# Fitting a nanobody to an archaeal AsnC/Lrp domain

How does a binder grip a surface where greasy side chains sit among charges and exposed backbone? Covering the nonpolar parts helps only if the polar groups buried alongside them find partners. That was the problem posed by a helix and its neighboring strand in the ligand binding domain of an archaeal AsnC/Lrp transcription regulator. Every structure and binding outcome described here was computed, not measured.

Target: MAYGVLLLKVEWKNLREVIKKVAELEKVVDVFPVYGEYDVVVIIEGEDYAEIATITSEVNGYRGVKRSETLVAG

Starting nanobody: QVQLVESGGGLVQAGGSLRLSCAASGSIFSIEGMGWYRQAPGKQREVVATSTLGEPPKYADSVKGRFTISRDNDKNTVDLQMNNLKPEDTADYYCRASIEPAPLWLRIYWGQGTQVTVSS

Modelled complex:
């Protein structure tokens, strides 16, 4: 099992929508807003790095997500 | 600090019915969503039904018309009424909830599971 930290930059008008949609993903453990260069932090527990990358790719396609960065623990 | 406890599982004949219930307790500011997942032996866990605030319930295609999810926000419970049960519904059923410890912060909780066995 692997843990990922996904940092999202989102459009202001979609902040609540993105947080709710991310929370629907089975492997998400936590999602919350932050102040700084990024707007949202997502904590993911996946089977391996490949699953985390798949989830990251999916989230990058959500309406309102401008960019993302993924940090993998391990 | 937050616990989800499922109940209502058991052994039932094909064509029968069961009602699952899940109660959330602890320090809860609000519950954004609750739902049911299941995992059959040798299979991946799959979503069964979800109830999210402000949205209609969603169901897996395999259970539409047979299962009904209902939520009681005052009691912080979610129920799954399962009718016309089939052997392929045999699985461990898990409650999942997205719960706000603070505004816009969603933390995911899982119950321990309740076993449903449907015999032919």
């Amino acid at each position: 099992m692997a843990y990922g930290v996904l940092l999202l930059k989102v459009e202001w008008k979609n902040l609540r929508e993105v947080i709710k949609k991310v929370a629907e993903l089975e492997k998400v453990v936590d999602v919350f807003p932050v102040y700084g260069e990024y707007d949202v932090v997502v904590i993911i527990e996946g089977e391996d790095y490949a699953e985390i990358a798949t989830i990251t790719s999916e989230v990058n396609g959500y309406r309102g997500v401008k960019r993302s960065e993924t940090l993998v623990a391990g | 600090q937050v616990q989800l406890v499922e109940s209502g599982g058991g052994l039932v004949q094909a064509g029968g019915s069961l009602r699952l219930s899940c109660a959330a307790s602890g320090s809860i500011f609000s519950i954004e969503g609750m739902g049911w997942y299941r995992q059959a032996p040798g299979k991946q866990r799959e979503v069964v039904a979800t109830s999210t605030l402000g949205e209609p319930p969603k169901y897996a295609d395999s259970v539409k018309g047979r299962f009904t999810i209902s939520r009681d926000n005052d009691k912080n419970t979610v129920d799954l009424q399962m009718n016309n049960l089939k052997p392929e519904d045999t699985a461990d059923y898990y409650c999942r909830a997205s719960i706000e410890p603070a505004p816009l912060w969603l933390r995911i909780y899982w119950g321990q599971g309740t076993q449903v066995t449907v015999s032919s």

Numbering runs sequentially along each chain, without an antibody scheme. In the starting model, the nanobody's CDR3 loop lay along target Val29 to Pro33 and reached the helix, while its framework met target Glu26. Swaps were always made in the nanobody, and each variant was compared with the working design, the best so far.

1. Isoleucine in place of Leu53 and glutamate in place of Arg96 were predicted to destabilize the complex severely. No reliable pose emerged. Leu53, in CDR2, had only grazed target Lys20, but Arg96, in CDR3, had hydrogen-bonded to the backbone of target Ala23 and Leu25. Glutamate cannot donate such bonds, which suggests a cause.

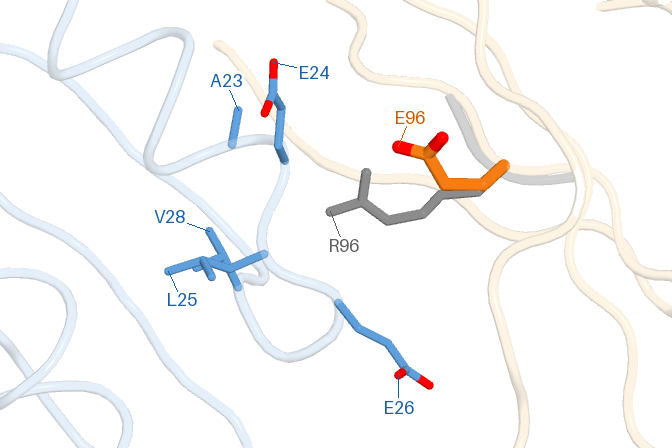
Glutamate in place of Arg96, overlaid on the earlier pose near target Ala23 to Glu26, with the old side chain gray, the new one orange and the target blue. Here and below, any dashes link polar atoms that lie close in one sampled model; a bond that most other predictions lack is treated as absent in the text.

2. With tyrosine in place of Ser98 and isoleucine in place of Leu106, computed binding fell steeply, leaving no dependable pose. Leu106 had rested against target Ile19 and Ala23, its backbone bonded to Val31. Isoleucine's earlier branch might fit poorly there, or tyrosine might crowd target Ala23, which serine had just brushed.

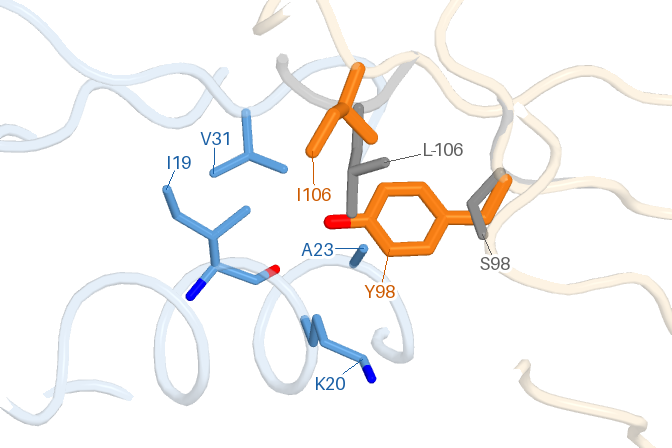
The Leu106 isoleucine and Ser98 tyrosine swaps, overlaid on the earlier pose near target Ile19, Lys20, Ala23 and Val31.

3. Tyrosine in place of Leu53, with alanine in place of Arg96, sent computed binding far down. The nanobody could not be placed with confidence. Alanine brings no negative charge, so losing arginine's bonds to the target backbone could explain both this variant and the first, though position 53 changed in both.

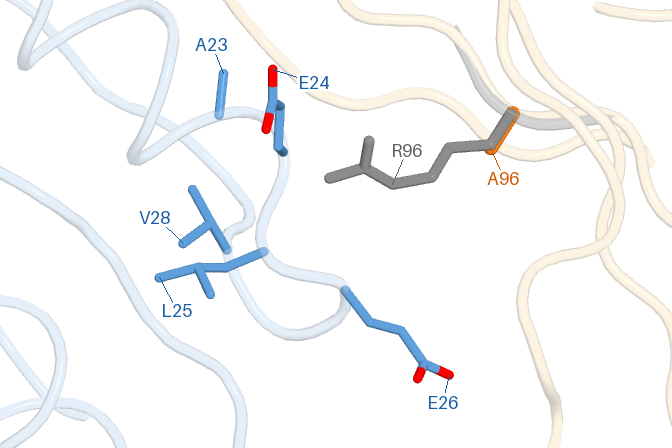
Alanine in place of Arg96, overlaid on the earlier pose near target Ala23 to Glu26.

4. Histidine in place of Lys58 and leucine in place of Trp105 lowered computed binding. Lys58 had been marginal, whereas Trp105 had lain against target Asp30 and Phe32 and hydrogen-bonded to Asp30. Leucine has neither a ring nor a side-chain donor. Neither newcomer held a contact, and the pose shifted, breaking the salt bridge from nanobody Arg45 to target Glu26.

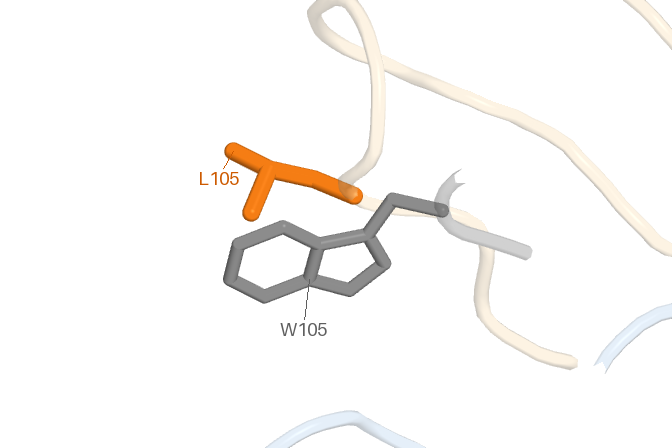
Leucine in place of Trp105, with the old binder overlaid on the new pose.

5. A large destabilization was predicted for methionine in place of Lys58 with proline in place of Ser98. There was no trustworthy pose. The old residues had only skimmed target Glu24 and Ala23, so contacts explain little; proline may have distorted CDR3.

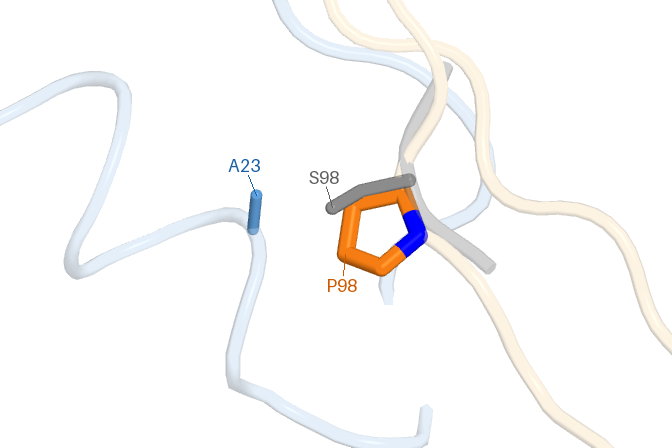
Proline in place of Ser98, beside target Ala23.

6. Serine in place of Leu53 and histidine in place of Trp105 were predicted to destabilize the complex. Histidine kept the hydrogen bond to target Asp30 and the packing with Asp30 and Phe32, while serine gave up only a glancing touch on Lys20. The contacts do not account for the decline.

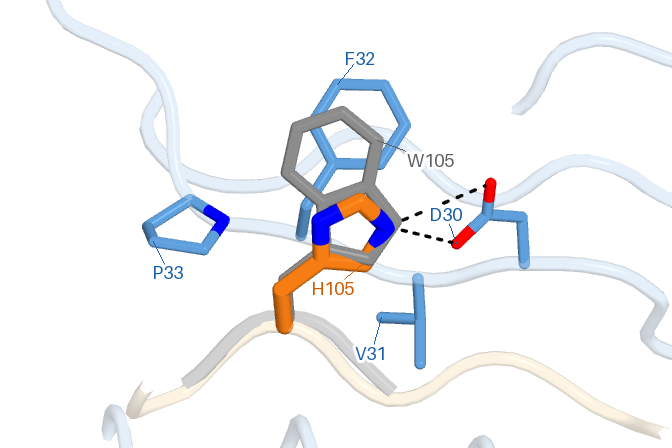
Histidine in place of Trp105, beside target Asp30 to Pro33.

7. Computed binding dropped sharply with tyrosine in place of Arg96 and arginine in place of Leu106. The prediction gave no credible pose. Either swap could be responsible: one removed the arginine that bonded to the target backbone, and the other put a charge where leucine had covered nonpolar target Ile19 and Ala23.

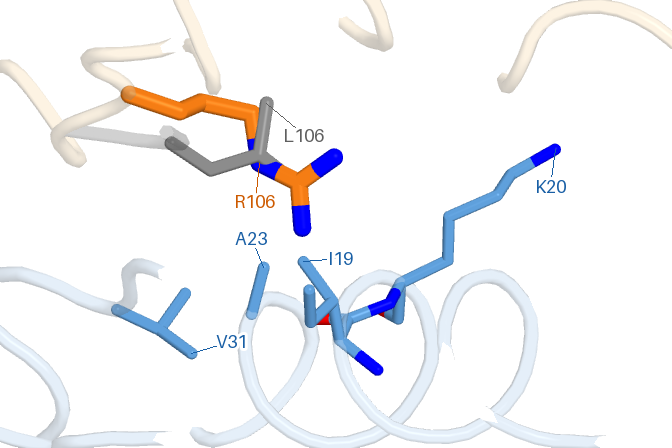
Arginine in place of Leu106, overlaid on the earlier pose near target Ile19, Lys20, Ala23 and Val31.

8. Pairing serine in place of Leu53 with proline in place of Leu106 brought computed binding down. Serine made no lasting contact. Proline touched target Ile19 and Lys20, but lost Ala23 and the backbone bond to Val31, plausibly because it lacks an amide hydrogen. The pose shifted, pulling nanobody Leu104 off target Arg16 and Pro33.

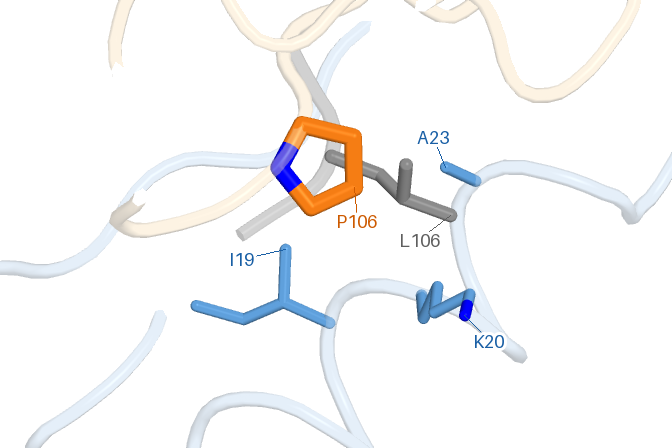
Proline in place of Leu106 near target Ile19, Lys20 and Ala23, with the old binder overlaid on the new pose.

9. Aspartate in place of Glu32 and isoleucine in place of Thr52 were predicted to stabilize the complex. The shorter CDR1 acid kept its salt bridge with target Lys20. Isoleucine lay against target Glu24, which threonine had not engaged, and nanobody Leu53 gained a backbone hydrogen bond to target Lys20. A snugger fit along the helix may explain the gain. Both swaps entered the working design.

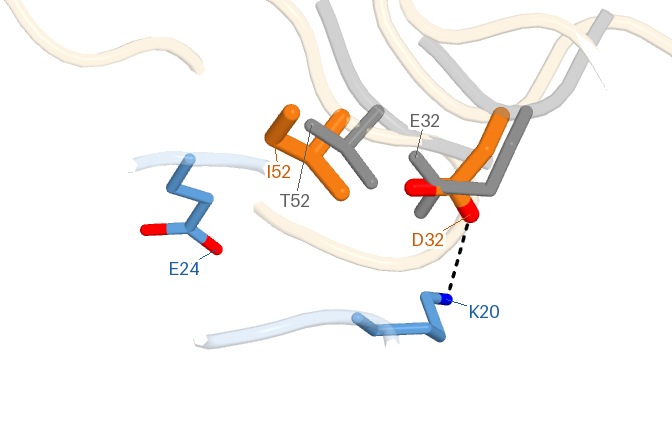
Aspartate in place of Glu32 and isoleucine in place of Thr52, beside target Lys20 and Glu24.

10. With threonine in place of Phe29 and arginine in place of Lys58, computed binding went up. Neither residue at 29 had a steady hold on the target. Lys58 had by now formed a salt bridge with target Glu24, and arginine preserved it. Its broader charged group may suit that acid, though the contacts leave the gain unexplained. Both swaps were carried forward.

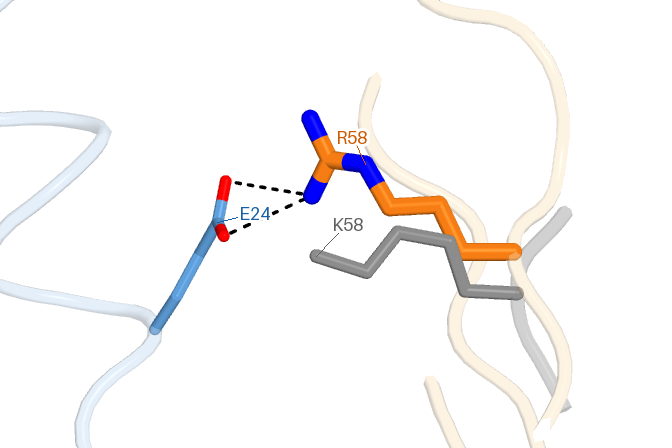
Arginine in place of Lys58, beside target Glu24.

11. Asparagine in place of Arg58 and tyrosine in place of Arg107 were predicted to destabilize the complex greatly. The arginines' salt bridges, to target Glu24 and Asp30 respectively, disappeared. Tyrosine settled against target Phe32 and Pro33 in a shifted pose, apparently poor compensation for leaving those acids without their partners.

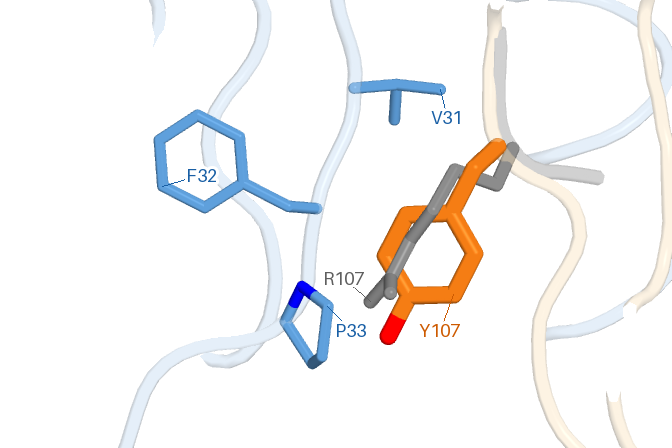
Tyrosine in place of Arg107 near target Val31 to Pro33, with the old binder overlaid on the new pose.

12. Asparagine in place of Leu53, alongside histidine in place of Arg96, cut computed binding drastically. Position 53 lost its backbone bond to target Lys20. Histidine still bonded to the backbone of target Ala23 but no longer to Leu25, suggesting that a shorter donor does only part of arginine's job.

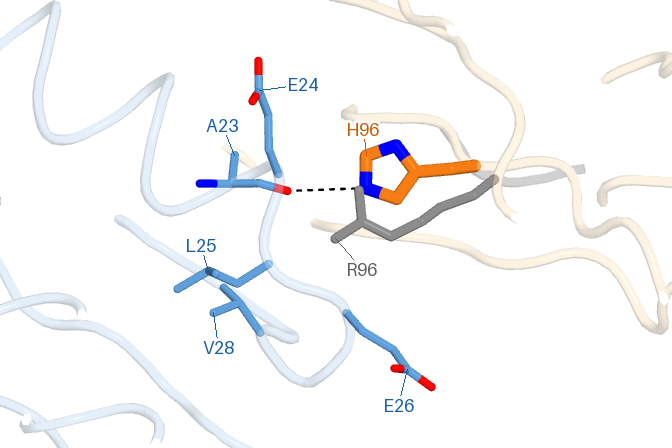
Histidine in place of Arg96, beside target Ala23 to Glu26.

13. Methionine in place of Leu104 and tyrosine in place of Trp105 left computed binding essentially unchanged. Methionine added target Leu15 and Ile19 to leucine's contacts with Arg16 and Pro33. Tyrosine, another ring with a donor, reproduced tryptophan's contacts with target Asp30 and Phe32. Neither swap was kept.

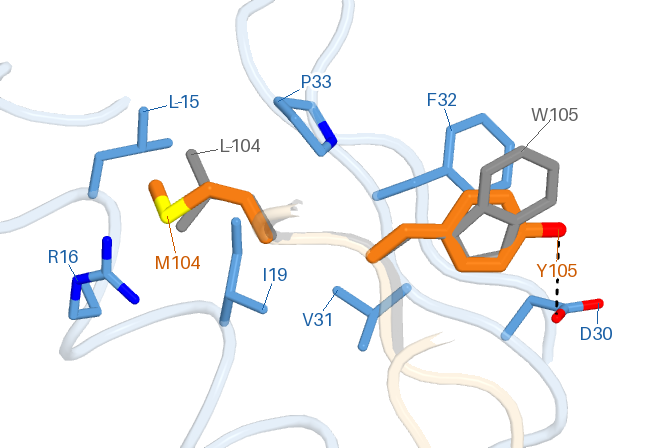
Methionine in place of Leu104 and tyrosine in place of Trp105, near target Leu15, Arg16, Ile19 and Asp30 to Pro33.

14. Serine in place of Leu53 and phenylalanine in place of Pro103 raised computed binding. Their light contacts, with target Lys20 and Pro33 respectively, vanished as the pose shifted. Nanobody Trp105 moved onto target Leu15, Arg16, Ile19 and Pro33, and Tyr37 bonded to the target's Glu26 backbone, while the salt bridges from nanobody Arg45 and Arg58 to Glu26 and Glu24 broke. Removing proline may have let CDR3 resettle, but neither swap was tested alone. This became the working design.

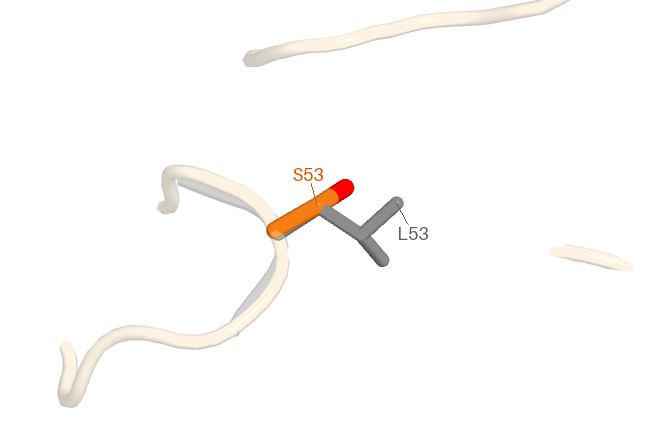
Serine in place of Leu53, with the old binder overlaid on the new pose.

15. Computed binding plunged with tyrosine in place of Ile52 and proline in place of Arg107. No convincing pose remained. Tyrosine may be too bulky where isoleucine met target Glu24, and proline could not replace arginine's salt bridge to target Asp30.

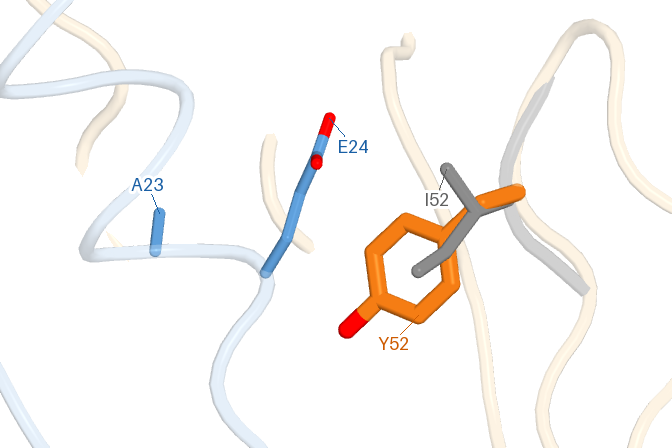
Tyrosine in place of Ile52, overlaid on the earlier pose near target Ala23 and Glu24.

16. Isoleucine in place of Pro101 and histidine in place of Trp105 made little difference to computed binding. Position 101 stayed clear of the target. In a shifted pose, histidine returned to target Asp30 and Phe32, hydrogen-bonding to the acid, while nanobody Leu104 took over target Leu15 and Arg16. The arrangements seemed to trade evenly, and the working design stood.

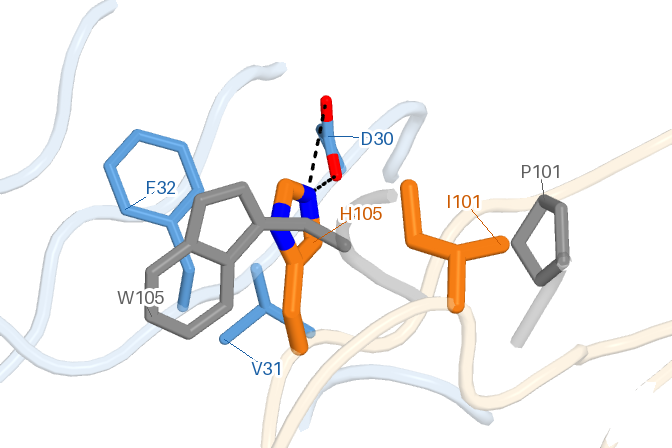
Histidine in place of Trp105 and isoleucine in place of Pro101 near target Asp30 to Phe32, with the old binder overlaid on the new pose.

17. For asparagine in place of Arg96 and serine in place of Ile108, the predicted destabilization was severe. The pose became unreliable. Arg96 had bonded to the backbone of target Ala23, Leu25 and Val28, and Ile108 had nestled against Ala23 and Val28 to Val31. Asparagine probably lacked the reach, and serine the nonpolar bulk.

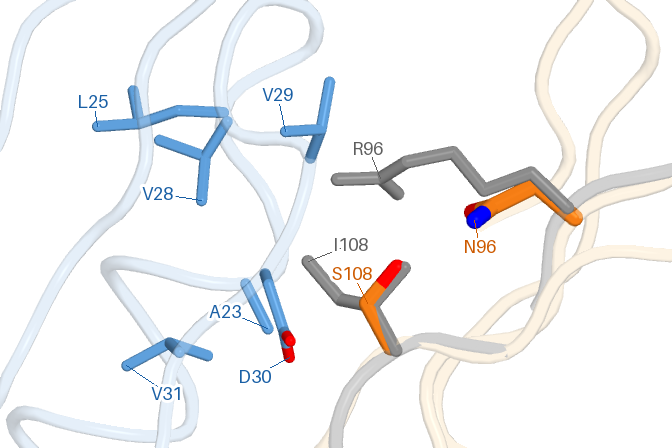
The Arg96 asparagine and Ile108 serine swaps, overlaid on the earlier pose near target Ala23, Leu25 and Val28 to Val31.

18. Methionine in place of Trp105 and phenylalanine in place of Arg107 drove computed binding far down. Methionine retained target Leu15, Ile19 and Pro33 but lost Arg16. Phenylalanine kept arginine's contact with target Phe32 but not its salt bridge to Asp30, suggesting that packing alone was insufficient.

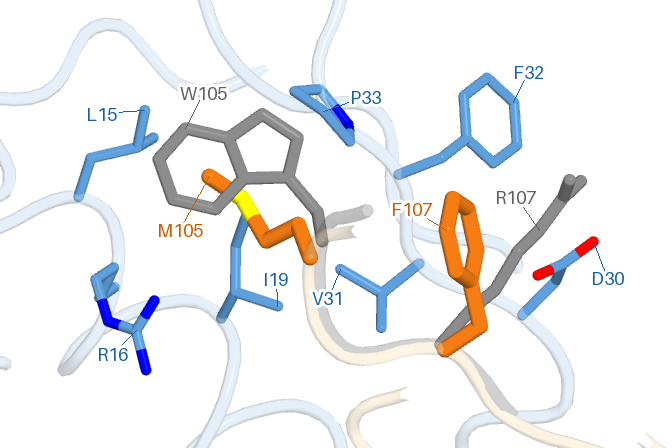
Methionine in place of Trp105 and phenylalanine in place of Arg107, near target Leu15, Arg16, Ile19 and Asp30 to Pro33.

Variant 14 was the best overall, carrying Thr29, Asp32, Ile52, Ser53, Arg58 and Phe103. Its interface was confidently modelled, and its predicted binding was far better than at the start.

Final nanobody: QVQLVESGGGLVQAGGSLRLSCAASGSITSIDGMGWYRQAPGKQREVVATSISGEPPRYADSVKGRFTISRDNDKNTVDLQMNNLKPEDTADYYCRASIEPAFLWLRIYWGQGTQVTVSS

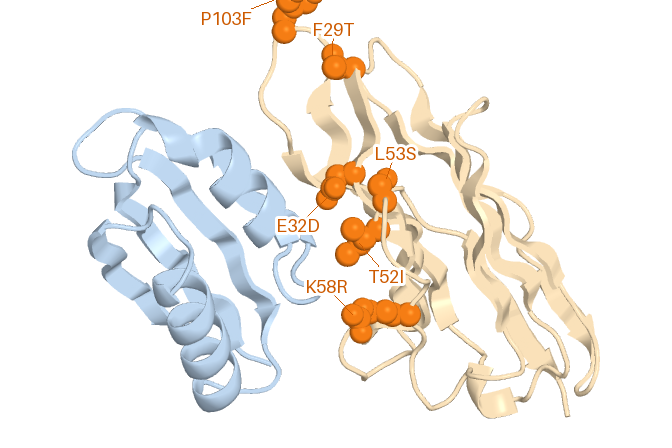
The final complex, with the target pale blue, the binder pale orange and side chains that differ from the start as orange spheres.

What does this target want? Because the swaps came in pairs, the lessons are inferences, but the predictions favor an interface carried by CDR3. They favor arginine at 96, long enough to donate hydrogen bonds to the target backbone around Ala23 and Leu25, and arginine at 107 to pair with target Asp30. Leucine at 106 and isoleucine at 108 supply nonpolar cover for target Ile19 and the strand around Val29. Position 105 suits a ring with a donor: tryptophan, tyrosine or, in some settings, histidine.

Along the helix, the predictions favor an acid at nanobody position 32 facing target Lys20 and a compact nonpolar residue at 52 against target Glu24. They disfavor replacing either CDR3 arginine, putting a nonaromatic residue at 105, or introducing proline at 98, 106 or 107. Extra packing did not reliably raise computed binding, especially when the target's polar groups lost their partners.